Side-chain changes in a minibinder against Abitram

The surface that the binder covers on Abitram, a protein from Apophysomyces, runs from the target's N-terminal loop and helix across several strands to the loops beside them. It mixes hydrophobic side chains with serines and charged groups. The binder, a three-helix protein of 68 residues, meets it mainly through its second helix. All structures here are computed, and every statement about binding is a prediction from a modelled interface, not a measurement.

Target sequence: MTSHEHDYDLVNAKEITKDWDNNPAAFLPRYYTMYHHQQDPIYVRQSPSKVCVVGLLPNHAILEDASSKSEIKVTQKVACGAKVQPNTVICELMAGDQVYPIKAAMHGKLLEVNPRISELLYTRPLDNGFIAVIMSRWEDPETQLKDFIKQ

Starting binder: SSSEAKKLLKKARAALKEVRSQISPTDPRLYMLFDVKGFIVRAEELIDDDSDIDKAIKILKDVLKILQ

In silico complex, binder last:
Amino acid sequence: MTSHEHDYDLVNAKEITKDWDNNPAAFLPRYYTMYHHQQDPIYVRQSPSKVCVVGLLPNHAILEDASSKSEIKVTQKVACGAKVQPNTVICELMAGDQVYPIKAAMHGKLLEVNPRISELLYTRPLDNGFIAVIMSRWEDPETQLKDFIKQ
Amino acid sequence: SSSEAKKLLKKARAALKEVRSQISPTDPRLYMLFDVKGFIVRAEELIDDDSDIDKAIKILKDVLKILQ
């Protein structure tokens, strides 16, 4: 009953989310697992199908230096659909005269860079102000997220 | 068939785009759509590699059920 159906059984995903309208914030910790990078101020939220949402922790320099809250301009460096490696710079964030290259931090395929970073990064960094969505090719979080610690 | 799978793929992509346009950018339910997008990409890979067309069709039909 549990073979490969968990990875591809979207009907169970619908069941998990049916109380969503009443408590949408509860969905993220129930469906996605949070990981923090051991060294860099970034997180990954991983779904059961191994889709990974990469974002910035509040102690990231772009967020700590936010006393002026300069407008963020985003330059995407990797095309959607392309393979990435941990050190691949997927986009650059420019705030004022500061440029922050954002690395993929994992192996995978880039699915998107958040089109709403400039709107949401300062106010919603831990959820809808994410940076990128990466589809992992590995089955095992130990392999793909070895530099991260599960929260 | 491969033709059926490609038709479903186009339909699933269109449905995802439509549903996503209706969700507020601040709504955390957007995270479910990221998982759906992942499944569409996996189905596309199965089709492009000609590796398991029946599985791709099943995935795409399930995606369409969720998006409706």

Each candidate is compared with the template, the best design up to that point. Changed residues always belong to the binder.

The first candidate changes Tyr31 to Leu, Asp35 to Glu and Arg42 to Gln in helix 2, and Val63 to Glu in helix 3. On the target, binder Tyr31 lies among Leu28, Tyr32 and Val53, Asp35 hydrogen-bonds to Tyr31, Ser47 and Ser49, Arg42 meets Met135, and Val63 grazes Leu10. The candidate ranks far lower. The binder shifts, Leu31 loses the target's Leu28, and Glu35 loses the target's Tyr31. Removing the ring may contribute, but no change is isolated.

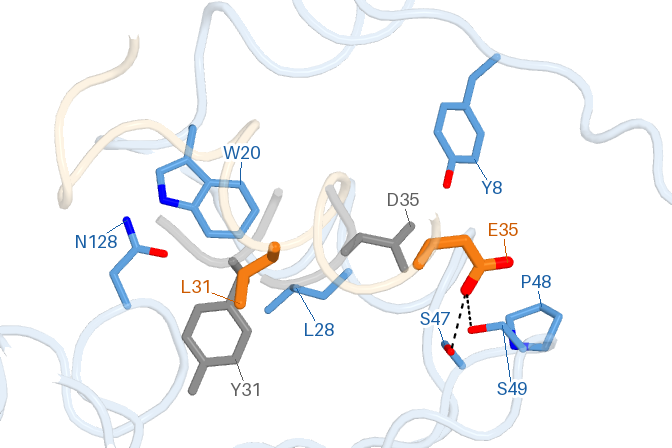
Tyr31 to Leu and Asp35 to Glu near target Trp20, Leu28, Ser47 and Ser49, with old side chains gray, new ones orange and target residues blue. Only one of the repeated predictions is pictured each time, with dashes for its possible hydrogen bonds; the discussion ignores those that don't recur across predictions.

Next, Met32 goes to Phe and Lys37 to His, both in helix 2. The methionine touches target Ala13 and Trp20, while the lysine contacts target Leu111 and forms a salt bridge with Glu112. The result is a predicted gain, and this becomes the template. Phe32 rests on target Ala13 and Thr17, and His37 keeps Leu111 without the salt bridge. A flat ring may cover the target's helix better, though either change could be responsible.

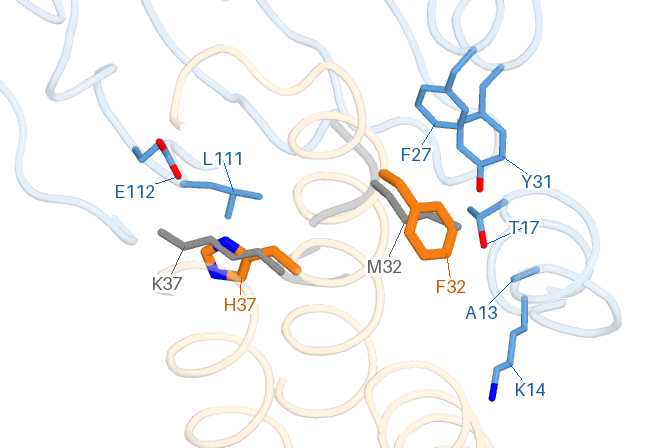
Met32 to Phe and Lys37 to His, with target Ala13, Thr17, Leu111 and Glu112.

Another candidate combines Thr26 to Met, Tyr31 to Val, Gly38 to Ile and Val63 to Phe. The threonine, in a loop, touches target Leu120, and the tyrosine lies against target Leu28 and Tyr32. Gly38 skims target Val51, Leu111 and Met135, and Val63 skims Leu10. The predicted loss is large. No reliable binding arrangement emerges, so contacts cannot explain it.

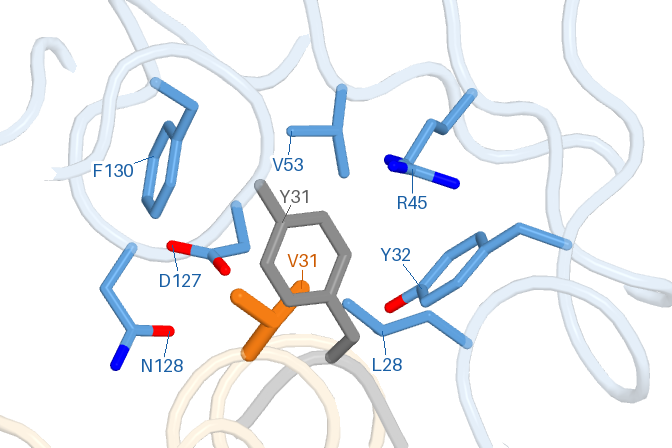
Tyr31 to Val, with target Leu28, Tyr32, Val53 and Asp127.

Pro25 to Leu, in the loop before helix 2, is paired with Phe32 to Leu. The proline contacts target Arg116 and Asn128, and the phenylalanine target Ala13 and Thr17. The pair is expected to hurt. Leu25 keeps both partners, while Leu32 trades target Thr17 for Trp20. Losing proline's rigidity could matter, as could the smaller side chain at 32.

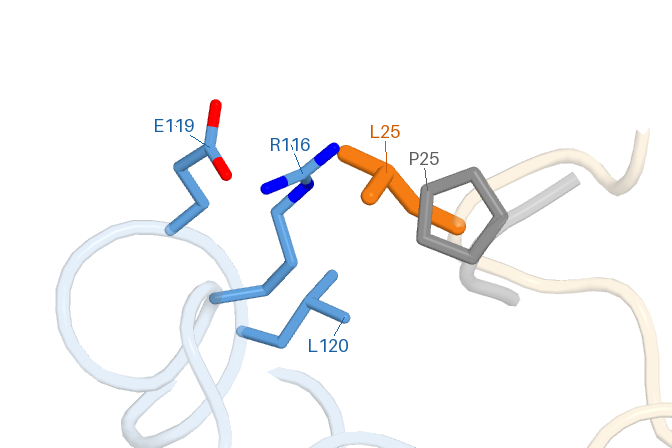
Pro25 to Leu, with target Arg116 and Leu120.

Leu30 to Phe alters a helix 2 residue that just reaches target Asn128 and Phe130. It ranks lower. The ring finds no lasting partner on the target, so its bulk apparently adds nothing useful.

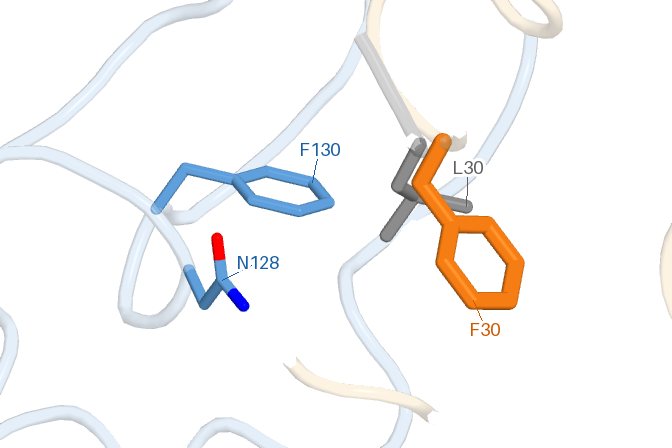
Leu30 to Phe, with target Asn128 and Phe130.

Phe32 to Leu returns, now with Phe39 to Ile in helix 2. The first ring covers target Ala13 and Thr17, the second target Asp7, Leu10 and Ser49. Together the changes are predicted to be harmless. Leu32 makes only glancing contact, Ile39 meets target Tyr8 and Leu10, and binder Asp62 gains a hydrogen bond to Tyr8. Neither ring seems indispensable, which casts some suspicion on the earlier Pro25 change.

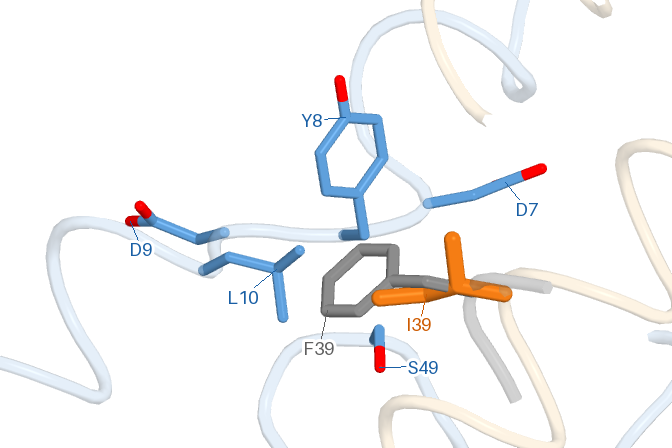
Phe39 to Ile, with target Asp7, Tyr8, Leu10 and Ser49.

Lys65 to Ala shortens a helix 3 residue that brushes target Lys14. The ranking is essentially unchanged. Alanine brushes the same residue, suggesting a peripheral position.

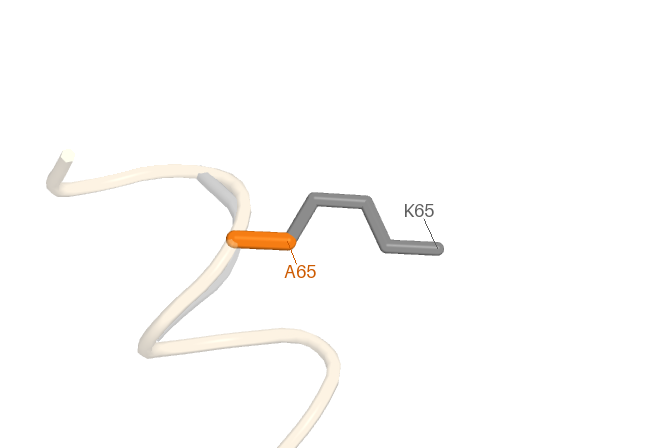
Lys65 to Ala, with no target residue close enough to be drawn.

Pro28 to Lys replaces a residue at the start of helix 2 that leans on target Pro24. Neither gain nor loss is predicted. The lysine forms a salt bridge with target Asp127 but also approaches Arg124, so attraction and repulsion may cancel.

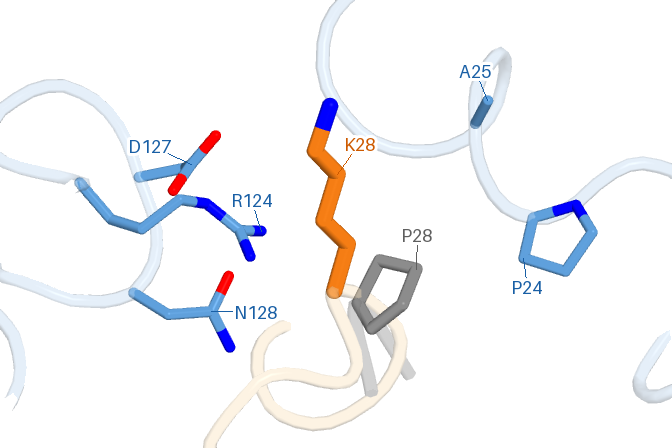
Pro28 to Lys, with target Pro24, Arg124 and Asp127.

Asp27 to Leu, in the loop, comes with Gly38 to His in helix 2. The aspartate has a backbone hydrogen bond to target Asn128, and the glycine lightly touches target Val51, Leu111 and Met135. These changes are expected to hurt greatly. Leu27 loses that bond, His38 hydrogen-bonds to target Ser49, and binder Pro25 leaves target Arg116. Despite its new contacts, histidine may crowd a spot where glycine lets the helix sit close.

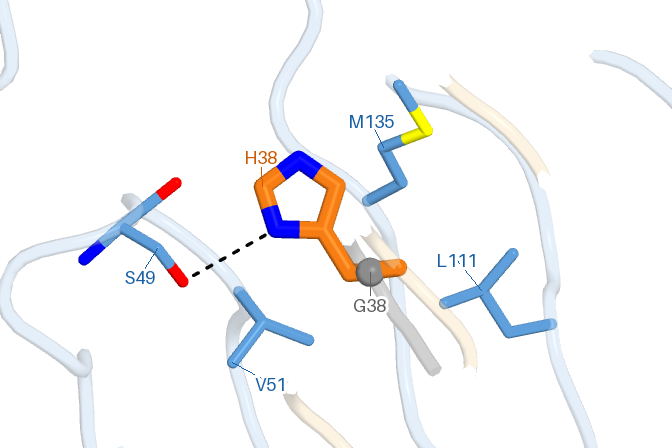
Gly38 to His, with target Ser49, Val51, Leu111 and Met135.

Tyr31 to Met is then tried with Arg42 to Asn. The tyrosine contacts target Leu28, Tyr32, Val53 and Asp127, while the arginine reaches target Met135 and the Ser49 backbone. This design ranks far below the template. Met31 touches many neighbours but loses the hydrogen bond to the target's Asp127 backbone, and Asn42 hardly reaches the target. A flexible chain may be a poor substitute for a ring, and asparagine may be too short.

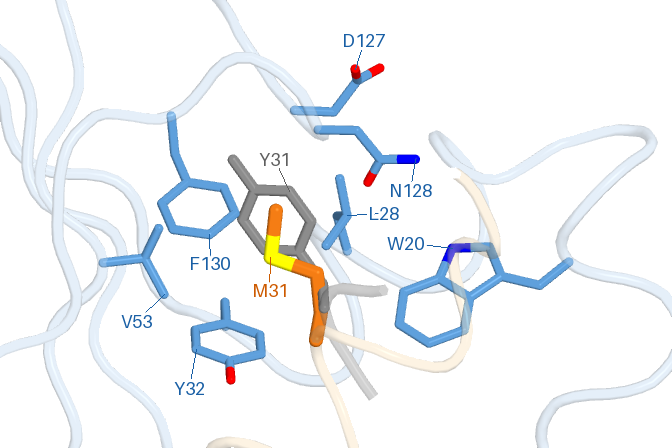
Tyr31 to Met, with target Trp20, Leu28, Tyr32 and Phe130.

The following candidate changes Arg20 to Phe in helix 1, Asp35 to Glu, Phe39 to Val, and Asp62 to Asn in helix 3. Arg20 pairs with target Glu112, Asp35 bonds to the target's Tyr31, Ser47 and Ser49, and the other two touch target Leu10, Asp62 only lightly. The set is predicted to be harmful. Glu35 keeps those hydrogen bonds and Val39 still meets target Leu10, but Phe20 has no steady partner. The lost salt bridge is one plausible cause.

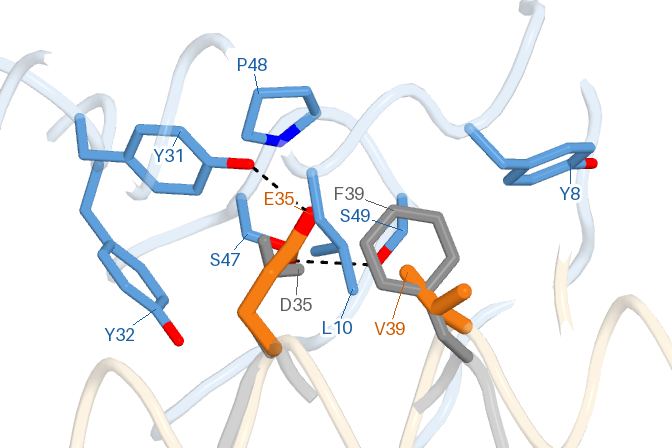
Asp35 to Glu and Phe39 to Val, with target Tyr8, Leu10, Tyr31, Ser47 and Ser49.

Leu30 to Thr, Phe32 to Ile, Val41 to Pro and Lys65 to Arg are made together. Phe32 covers target Ala13 and Thr17, and Val41 touches target Met135, while the other two make only faint contact. A large predicted loss follows. Ile32 turns to the target's Trp20, Phe27 and Tyr31. Pro41 still meets target Met135, but proline lacks a backbone amide hydrogen and may distort helix 2.

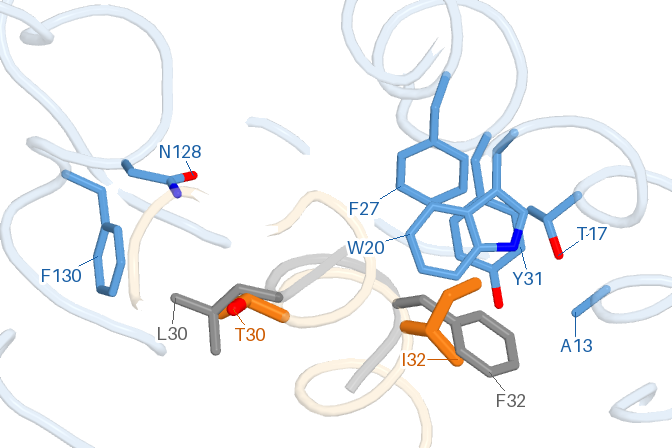
Phe32 to Ile and Leu30 to Thr, with target Ala13, Thr17, Trp20 and Phe130.

Phe39 to Glu puts a charge where the ring lies against target Asp7, Leu10 and Ser49. It ranks higher and becomes the template. Glu39 hydrogen-bonds to target His6 and rests against Tyr8, while binder Phe32 gains target Leu10. This fairly polar stretch of the target probably suits a long hydrogen-bond acceptor better than a hydrophobic ring.

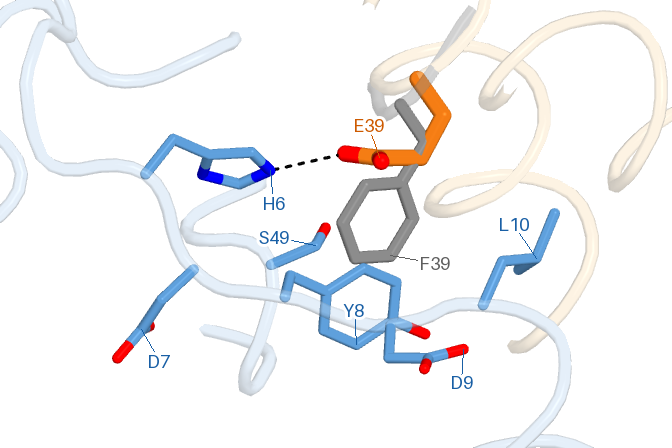
Phe39 to Glu, with target His6, Tyr8, Leu10 and Ser49.

Glu39 to Ser is coupled with Arg42 to Lys. Both original residues hydrogen-bond to target His6, and the arginine also forms a salt bridge with target Glu139. The prediction is a loss. Ser39 bonds to target Tyr8 and Lys42 keeps the salt bridge, but neither reaches His6, which may account for the drop.

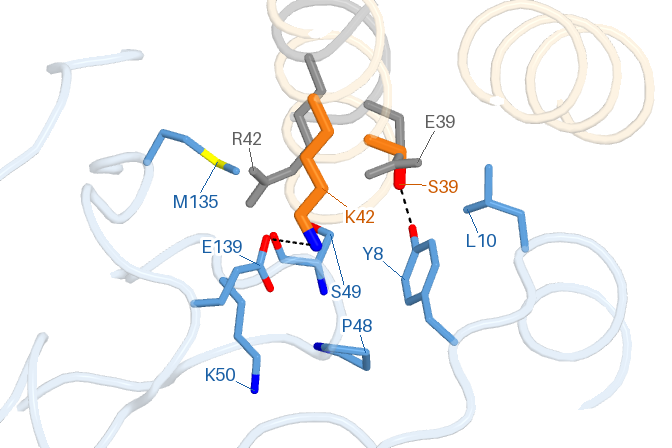
Glu39 to Ser and Arg42 to Lys, with target Tyr8, Ser49, Met135 and Glu139.

A further candidate changes Arg29 to Asn, Tyr31 to Leu and Arg42 to Leu in helix 2, and Ile66 to Trp in helix 3. On the target, Arg29 touches Asp21, binder Tyr31 meets Phe27, Leu28 and Tyr32, Arg42 engages His6, Ser49 and Glu139, and Ile66 covers Leu10, Val11 and Lys14. It ranks much lower. Asn29 loses contact, Leu31 gives up target Phe27, Leu42 forfeits the polar bonds, and Trp66 loses target Val11. The cost may well be shared.

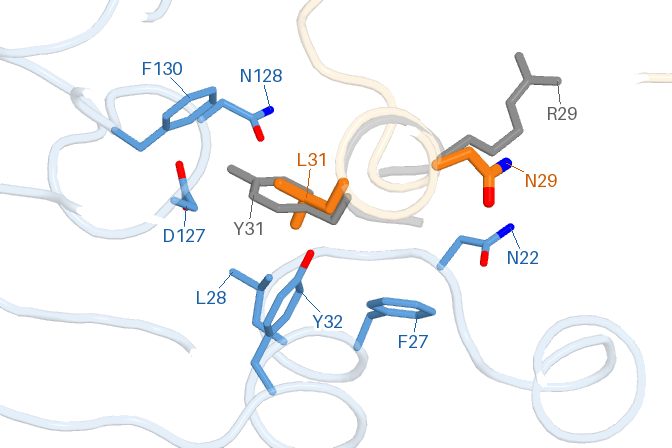
Tyr31 to Leu and Arg29 to Asn, with target Phe27, Leu28, Tyr32 and Asp127.

Arg29 to Lys, Leu30 to Glu, Tyr31 to Phe and Leu46 to Lys all fall in helix 2. Arg29 touches target Asp21, and neither leucine has a steady partner. The tyrosine sits among target Phe27, Leu28 and Tyr32 and hydrogen-bonds to the backbone of Asp127 and Asn128. The combination is expected to help and becomes the template. Phe31 gives up those two bonds but retains its neighbours and adds target Trp20. Neither lysine holds a contact, and Glu30 lies near the like-charged target Glu112. The ring may matter more than the hydroxyl, although no variant tests this alone.

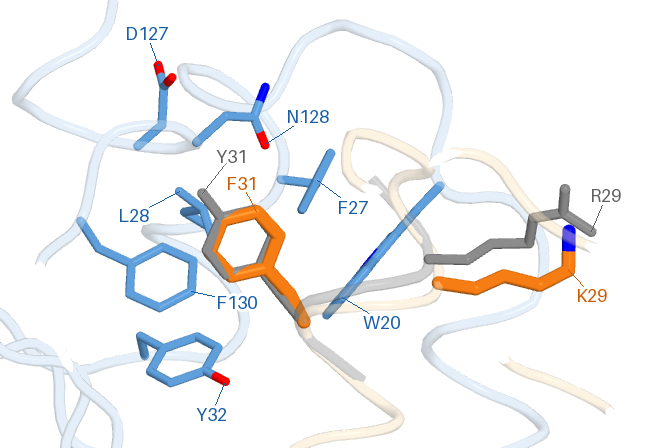
Tyr31 to Phe and Arg29 to Lys, with target Trp20, Phe27, Leu28 and Tyr32.

That design is the best overall and ranks far above the start, with a confidently predicted interface. It carries Lys29, Glu30, Phe31, Phe32, His37, Glu39 and Lys46.

Final binder: SSSEAKKLLKKARAALKEVRSQISPTDPKEFFLFDVHGEIVRAEEKIDDDSDIDKAIKILKDVLKILQ

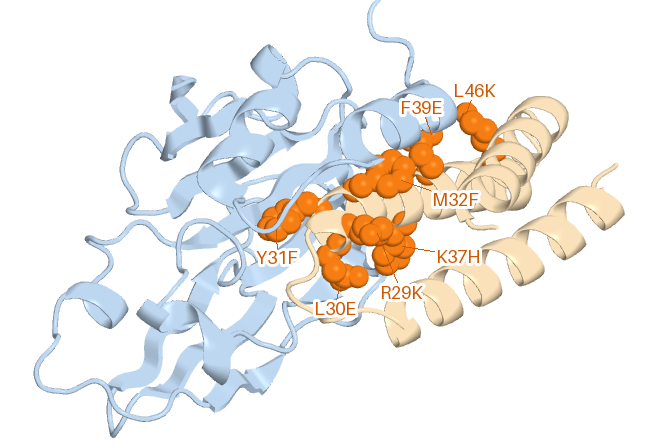
The final complex, with the target pale blue, the binder pale orange and side chains that differ from the start as orange spheres.

For this target, the predictions favor an aromatic ring at binder position 31, among target Trp20, Phe27, Leu28 and Tyr32. Every candidate with Leu, Val or Met there ranks far lower, though always alongside other changes. Hydrophobic residues fill out the interface, with Phe32 and Ile66 against the target's N-terminal helix and Phe34 and Val41 against its strands.

The polar parts of the surface appear to want polar partners. Glu39 near target His6 has the clearest support, since it is tested alone. The favored design also keeps Asp35 by target Tyr31 and Ser47, Arg42 reaching target His6 and Glu139, and salt bridges from Arg20 and Glu45 to target Glu112 and Lys109. The predictions argue against Phe at 30 and, less directly, against bulk at 38, proline at 41, and replacing Pro25 or Arg42.